Researcher: A serine that normally receives a phosphopantetheine arm marks our target, a phosphopantetheine attachment site from Pseudomonadota. The binder is a 69-residue minibinder.

The target sequence is: MSLIDTLQRHISTFISTEADLPADEIDLHSPLGALGVGSLLGTRLIGNLEEHFAVRLRPTLLFEHPSIAELASAVAGIVAGDQQKESAHV

The starting binder is: SPEDARAAEEVIAKYRDRVTDPKDRRLFERFLRHIAEIPLPPEARRRSLEELAAKFVSEYEALQRRKAQ

The two are predicted to dock like this:
Amino acid sequence: MSLIDTLQRHISTFISTEADLPADEIDLHSPLGALGVGSLLGTRLIGNLEEHFAVRLRPTLLFEHPSIAELASAVAGIVAGDQQKESAHV
Amino acid sequence: SPEDARAAEEVIAKYRDRVTDPKDRRLFERFLRHIAEIPLPPEARRRSLEELAAKFVSEYEALQRRKAQ
């Protein structure tokens, strides 16, 4: 299973559980707000992804990539980028 | 920067006691600190910090009220 597929499944499960939304109502391309993901659940989701995938994520990702599919793709790029190089910022 | 950290801490202090769950409080504080580091004009930075914090706390309190019922 690809990293993007893994992220899509992870995010979908989080939303189904935390927003009390049946799995068949979770459209990967719907805006997260339409799925009941507001400021609280969005913040929790970002924290959950950071912990699970061992990355740092800026909160603006939720606004720049407002669907499960878009967010999964963006986070996958960040995870892959972290694995390929280390950056030190003074 | 110290100025960015101060802006975040001022907004955090305003709202943190209303976020009662320790795990949620840590997430709240960390995310506001991330927002404070965005390269924005100071007024826009403060507005973004206050808007995010107010929305988070409003949604948090609404959720807590439903759970208490």

Modeller: That serine is the target's S39. All the structures and effects on binding I describe are computed predictions, not laboratory measurements. Each round is compared with the parent sequence, meaning the best design up to that point.

Researcher: What does D24K do, in the binder's second helix?

Modeller: It is predicted to be strongly deleterious. D24 forms a salt bridge with the target's R44, and with lysine the binder cannot be placed reliably. Putting a positive charge opposite arginine probably turns attraction into repulsion.

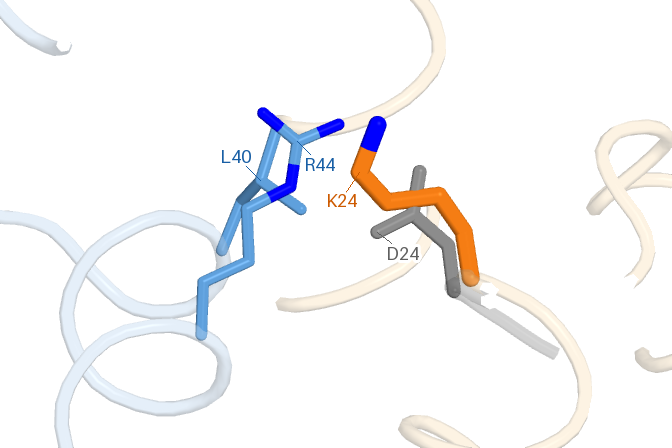
D24K overlaid on the parent pose near target L40 and R44, with the old side chain gray, the new one orange and target residues blue. Here and below, any dashes link polar atoms that lie close in one sampled model; some don't hold up in repeat predictions, and the text doesn't count them.

Researcher: And F56S, in the third helix?

Modeller: The prediction is strongly deleterious. The F56 ring rests against target S39, L40 and T43, whereas the serine variant has no dependable binding position. A small polar side chain presumably leaves that surface uncovered.

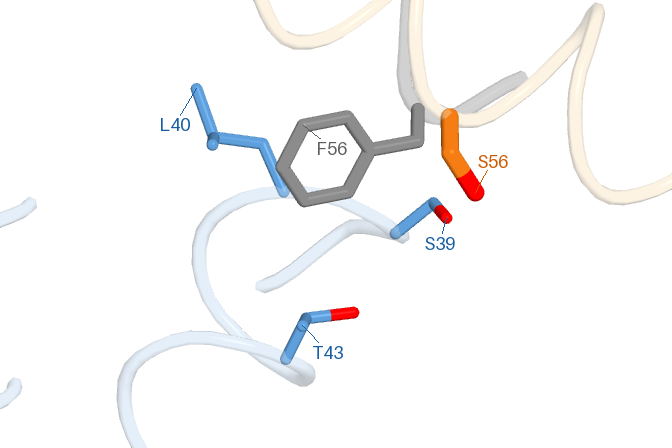
F56S overlaid on the parent pose, with target S39, L40 and T43.

Researcher: How does E59H fare, a turn further along?

Modeller: It is predicted to be highly deleterious. E59 lies against target G38, S39 and L40 and hydrogen-bonds to the backbone of S39 and L40. A carboxylate suits the exposed amides where a helix begins. Histidine probably cannot reproduce that arrangement, and the modelled complex becomes uncertain.

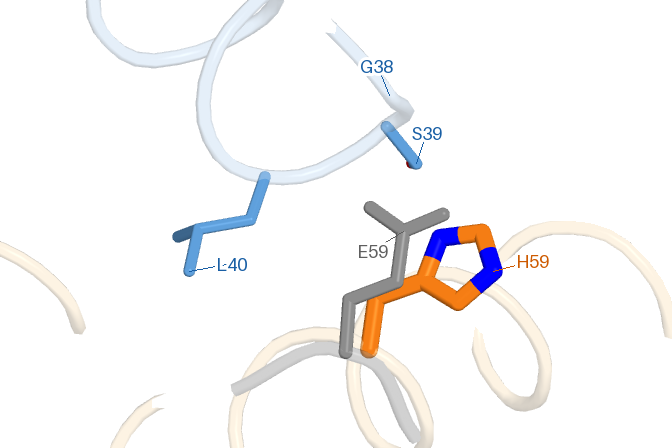
E59H overlaid on the parent pose, with target G38, S39 and L40.

Researcher: What about F56L?

Modeller: This substitution is also predicted to be strongly deleterious. No trustworthy arrangement replaces the ring's contacts with target S39, L40 and T43. Leucine is hydrophobic too, so phenylalanine's size or flat shape seems to matter.

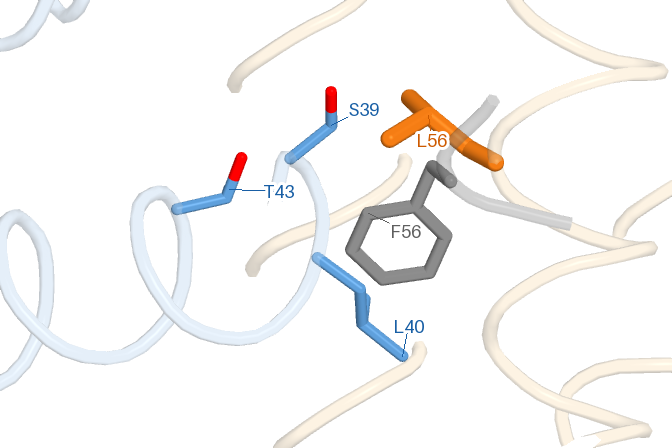
F56L beside target S39, L40 and T43.

Researcher: Suppose the binder takes R30W in the second helix and E51F in the third.

Modeller: Together they are predicted to be strongly beneficial, and both enter the parent sequence. R30 has a salt bridge to target E50 but sits near the like charge of target R56. W30 instead spreads across target T43, I46, G47, E50 and P59, and binder F31 gains contact with target S39. The glycine plausibly leaves room for a broad ring. Binder position 51 has no lasting target contact before or after, though this round cannot separate the two substitutions.

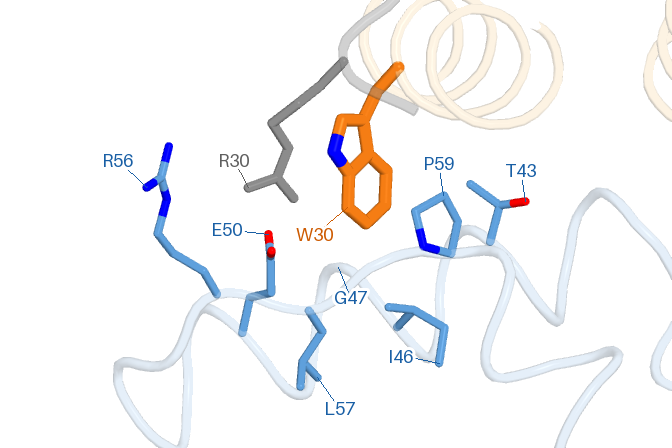
R30W among target T43, I46, G47, E50, R56 and P59.

Researcher: On that background, what does D24Q do?

Modeller: It is predicted to be severely deleterious. Neutral glutamine cannot keep the salt bridge to target R44, and the binder's placement becomes unreliable. Taken with D24K, this suggests that the position needs a negative charge.

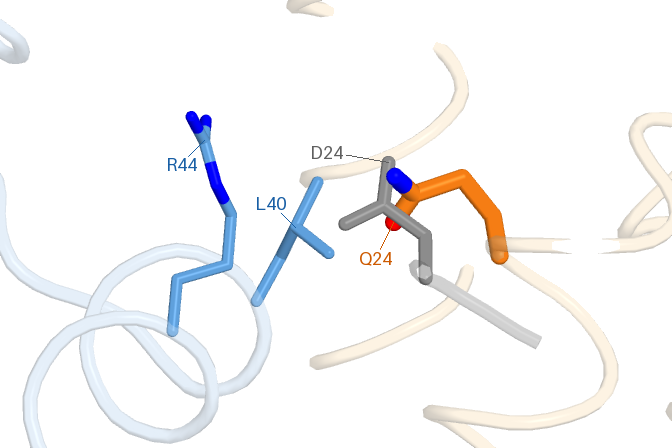
D24Q near target L40 and R44.

Researcher: And W30A?

Modeller: A large deleterious effect is predicted. Alanine makes no consistent contact with the patch that tryptophan covers. Binder L27 also loses target T43, and binder F31 loses target S39 and F63. This isolates the importance of W30, which may also help seat its neighbours.

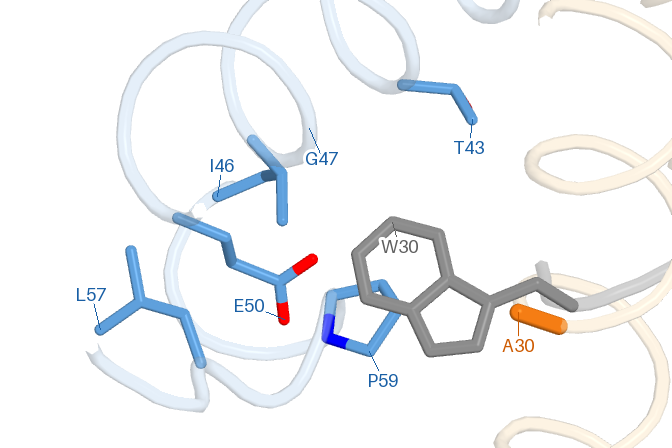
W30A with target T43, I46, G47, E50 and P59.

Researcher: How does W30I compare with the parent sequence?

Modeller: It is predicted to be strongly deleterious, leaving no well-defined complex. Isoleucine is hydrophobic, but its short, branched shape probably cannot span the target from T43 to P59 as the indole ring does.

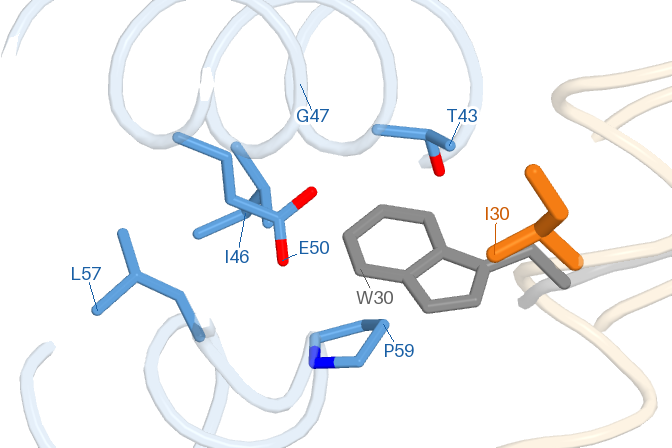
W30I facing target T43, I46, G47, E50 and P59.

Researcher: What about W30R together with Y60F, in the third helix?

Modeller: That pair is predicted to be deleterious. R30 recovers the salt bridge to target E50 and hydrogen-bonds to the backbone of target L57, but the ring's broad coverage goes, as does binder F31's contact with target S39. F60 only grazes target L40, where Y60 sits snugly. The new polar contacts apparently do not make up for these losses, and either substitution could contribute.

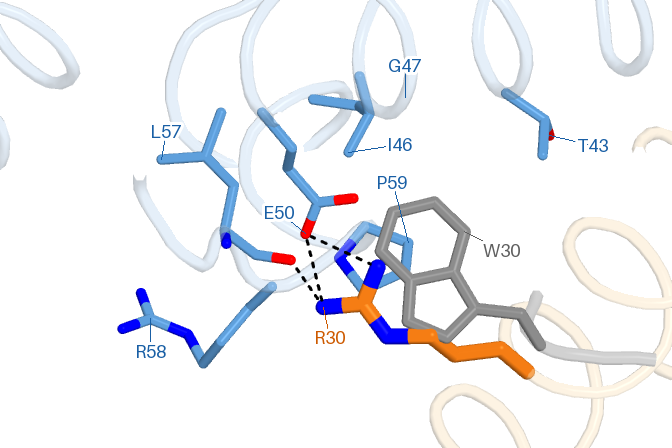
W30R with target T43, I46, G47, E50, L57 and P59.

Researcher: What happens with F31M and H34R, both in the second helix?

Modeller: The combination is predicted to be highly deleterious. F31 touches target S39, T43, P59 and F63, while methionine keeps only T43 and P59. H34 leans on target R58 and P59; arginine keeps P59 but brings positive charge near target R56. Binder L52 gains a backbone hydrogen bond to target S39. Lost aromatic contact, repulsion or both may outweigh that gain.

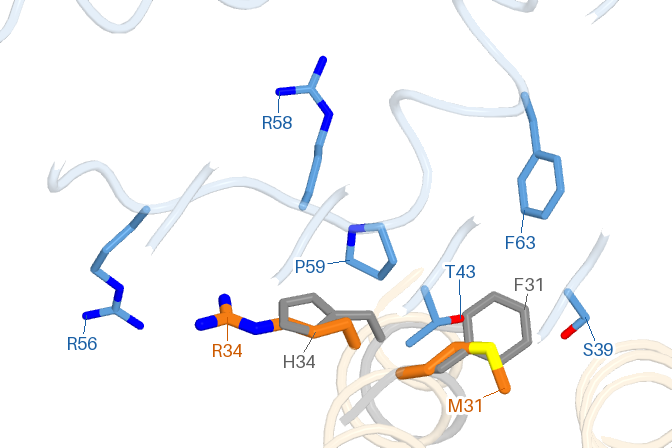
F31M and H34R with target S39, T43, R56, R58, P59 and F63.

Researcher: And the binder's E59F?

Modeller: Strongly deleterious, according to the prediction, with no credible docking. Phenylalanine cannot accept the hydrogen bonds that glutamate takes from the backbone of target S39 and L40. As with E59H, the missing carboxylate is the likely cause.

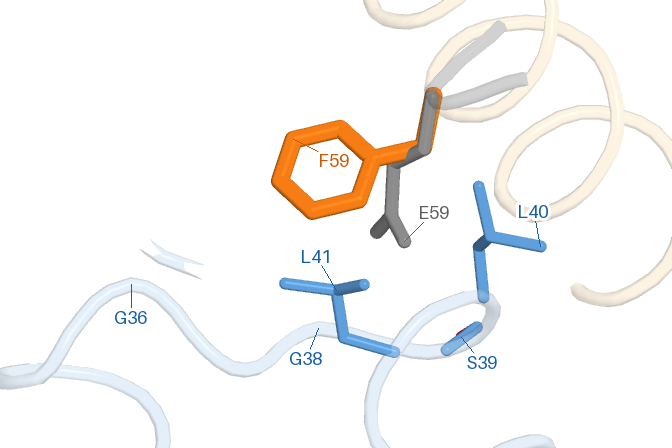
E59F overlaid on the parent pose, with target G38, S39, L40 and L41.

Researcher: How do L27M and H34N fare together in the second helix?

Modeller: They are predicted to be severely deleterious. L27 contacts target T43 and R44, but methionine retains only T43. N34 merely brushes target R58 and T60, giving up histidine's fit against R58 and P59. Binder E59 also loses its close fit against target S39. The interface seems to loosen in several places, and neither substitution can be blamed alone.

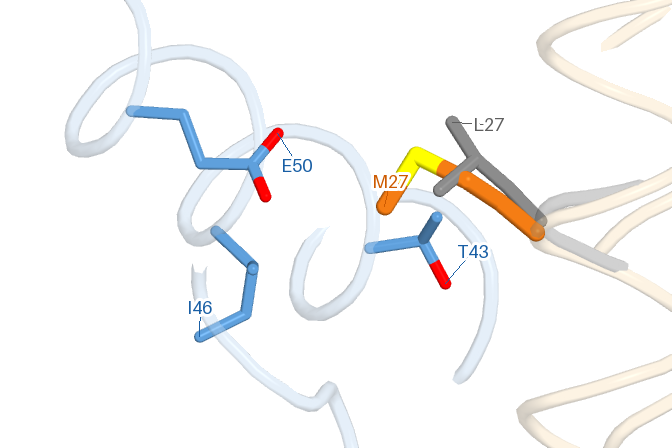
L27M with the parent binder overlaid on the new pose, near target T43, I46 and E50.

Researcher: What about W30L with F56Y?

Modeller: The predicted effect is strongly deleterious. In the parent sequence, W30 covers the patch around target G47 and F56 meets target S39, L40 and T43; the variant cannot be positioned with confidence. Leucine may be too small, or tyrosine's hydroxyl may be hard to accommodate, but the pairing leaves that open.

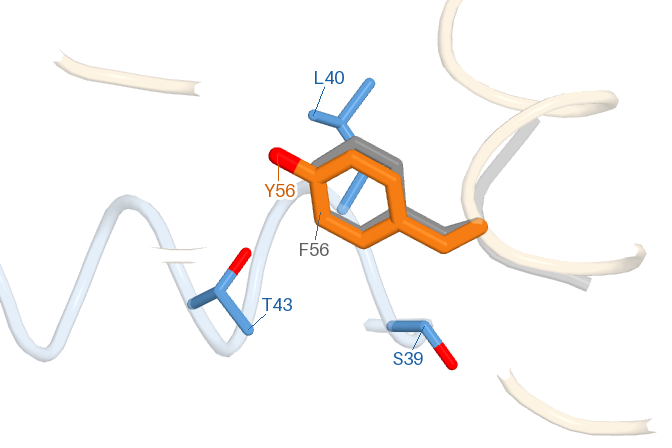
F56Y beside target S39, L40 and T43.

Researcher: And K23H, in the second helix?

Modeller: It is predicted to be neutral, so the parent sequence keeps K23. Lysine only skims target E51, and histidine has no persistent target contact. There seems to be little to lose here.

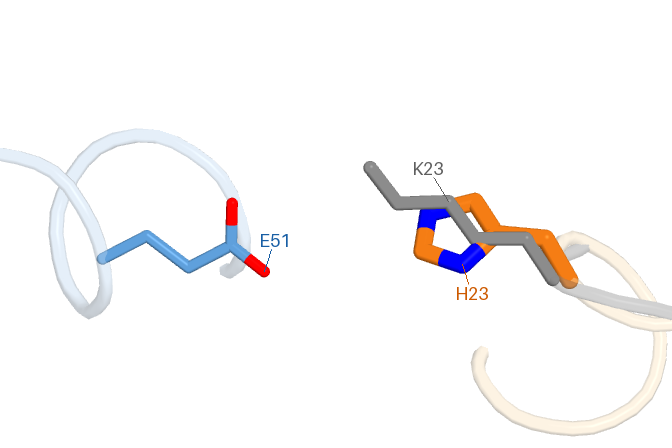
K23H near target E51.

Researcher: What does I35V do, further along that helix?

Modeller: It is predicted to be beneficial and joins the parent sequence. I35 rests against target F63, while the smaller valine only lightly touches target T60 and F63. Binder K67 also comes near the like charge of target R44. These contacts do not explain the gain.

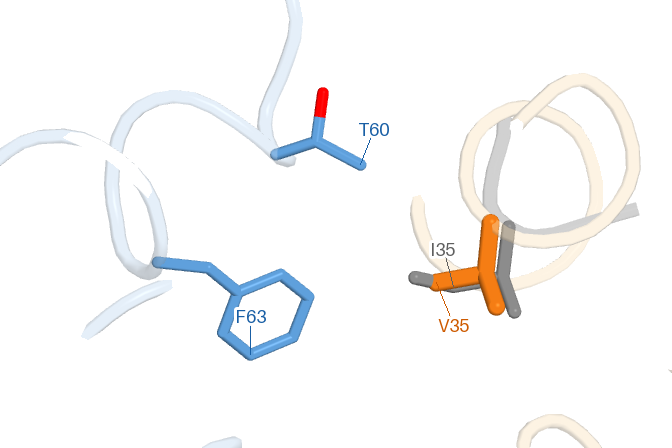
I35V with target T60 and F63.

Researcher: And L63D, in the binder's third helix?

Modeller: The prediction is beneficial, and the substitution is kept. L63 makes only glancing contact with target L40 and R44. Aspartate settles against L40 and forms a salt bridge with R44, so an acid appears to suit this positively charged spot better.

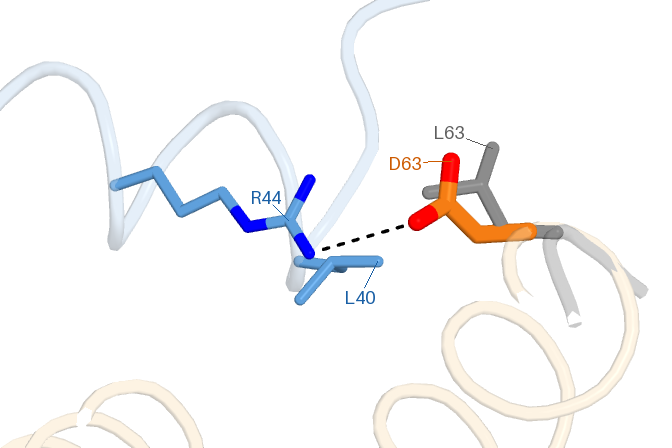
L63D beside target L40 and R44.

Researcher: Which design ranks highest overall?

Modeller: The one carrying R30W, I35V, E51F and L63D. It ranks far above the start, and its interface is predicted with confidence.

Its sequence is: SPEDARAAEEVIAKYRDRVTDPKDRRLFEWFLRHVAEIPLPPEARRRSLEFLAAKFVSEYEADQRRKAQ

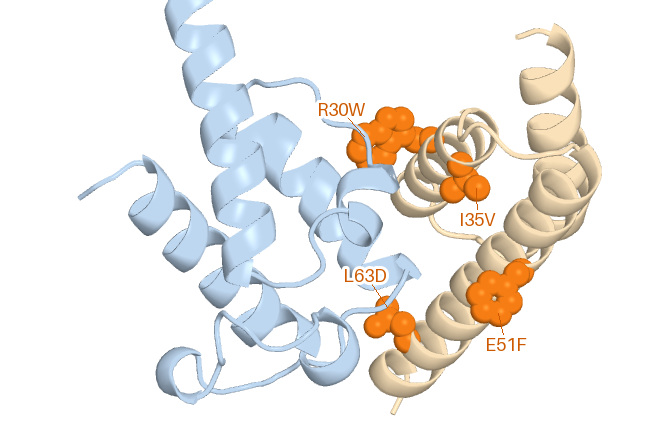
The whole final complex, with the target pale blue, the binder pale orange and side chains that differ from the start as orange spheres.

Researcher: So what does this target want from a binder?

Modeller: The predictions favor aromatic rings supported by well-placed acids. On the binder, that means tryptophan at 30 over the patch around target G47, and phenylalanine at 56 against target S39, L40 and T43. They favor glutamate at 59 for the backbone of target S39 and L40, and aspartates at 24 and 63 to pair with target R44.

Binder L27, F31, H34 and Y60 appear worth keeping, though the evidence comes from paired substitutions. In the final model, binder L52 also meets target F63, and binder K55 hydrogen-bonds to target S39. Valine is favored over isoleucine at 35 for unclear reasons, and the contribution of binder F51 is unresolved.

The predictions disfavor smaller or non-aromatic side chains at binder positions 30 and 56, and loss of the acid at 24 or 59. Where a ring fits this surface, hydrophobicity alone is not expected to replace it.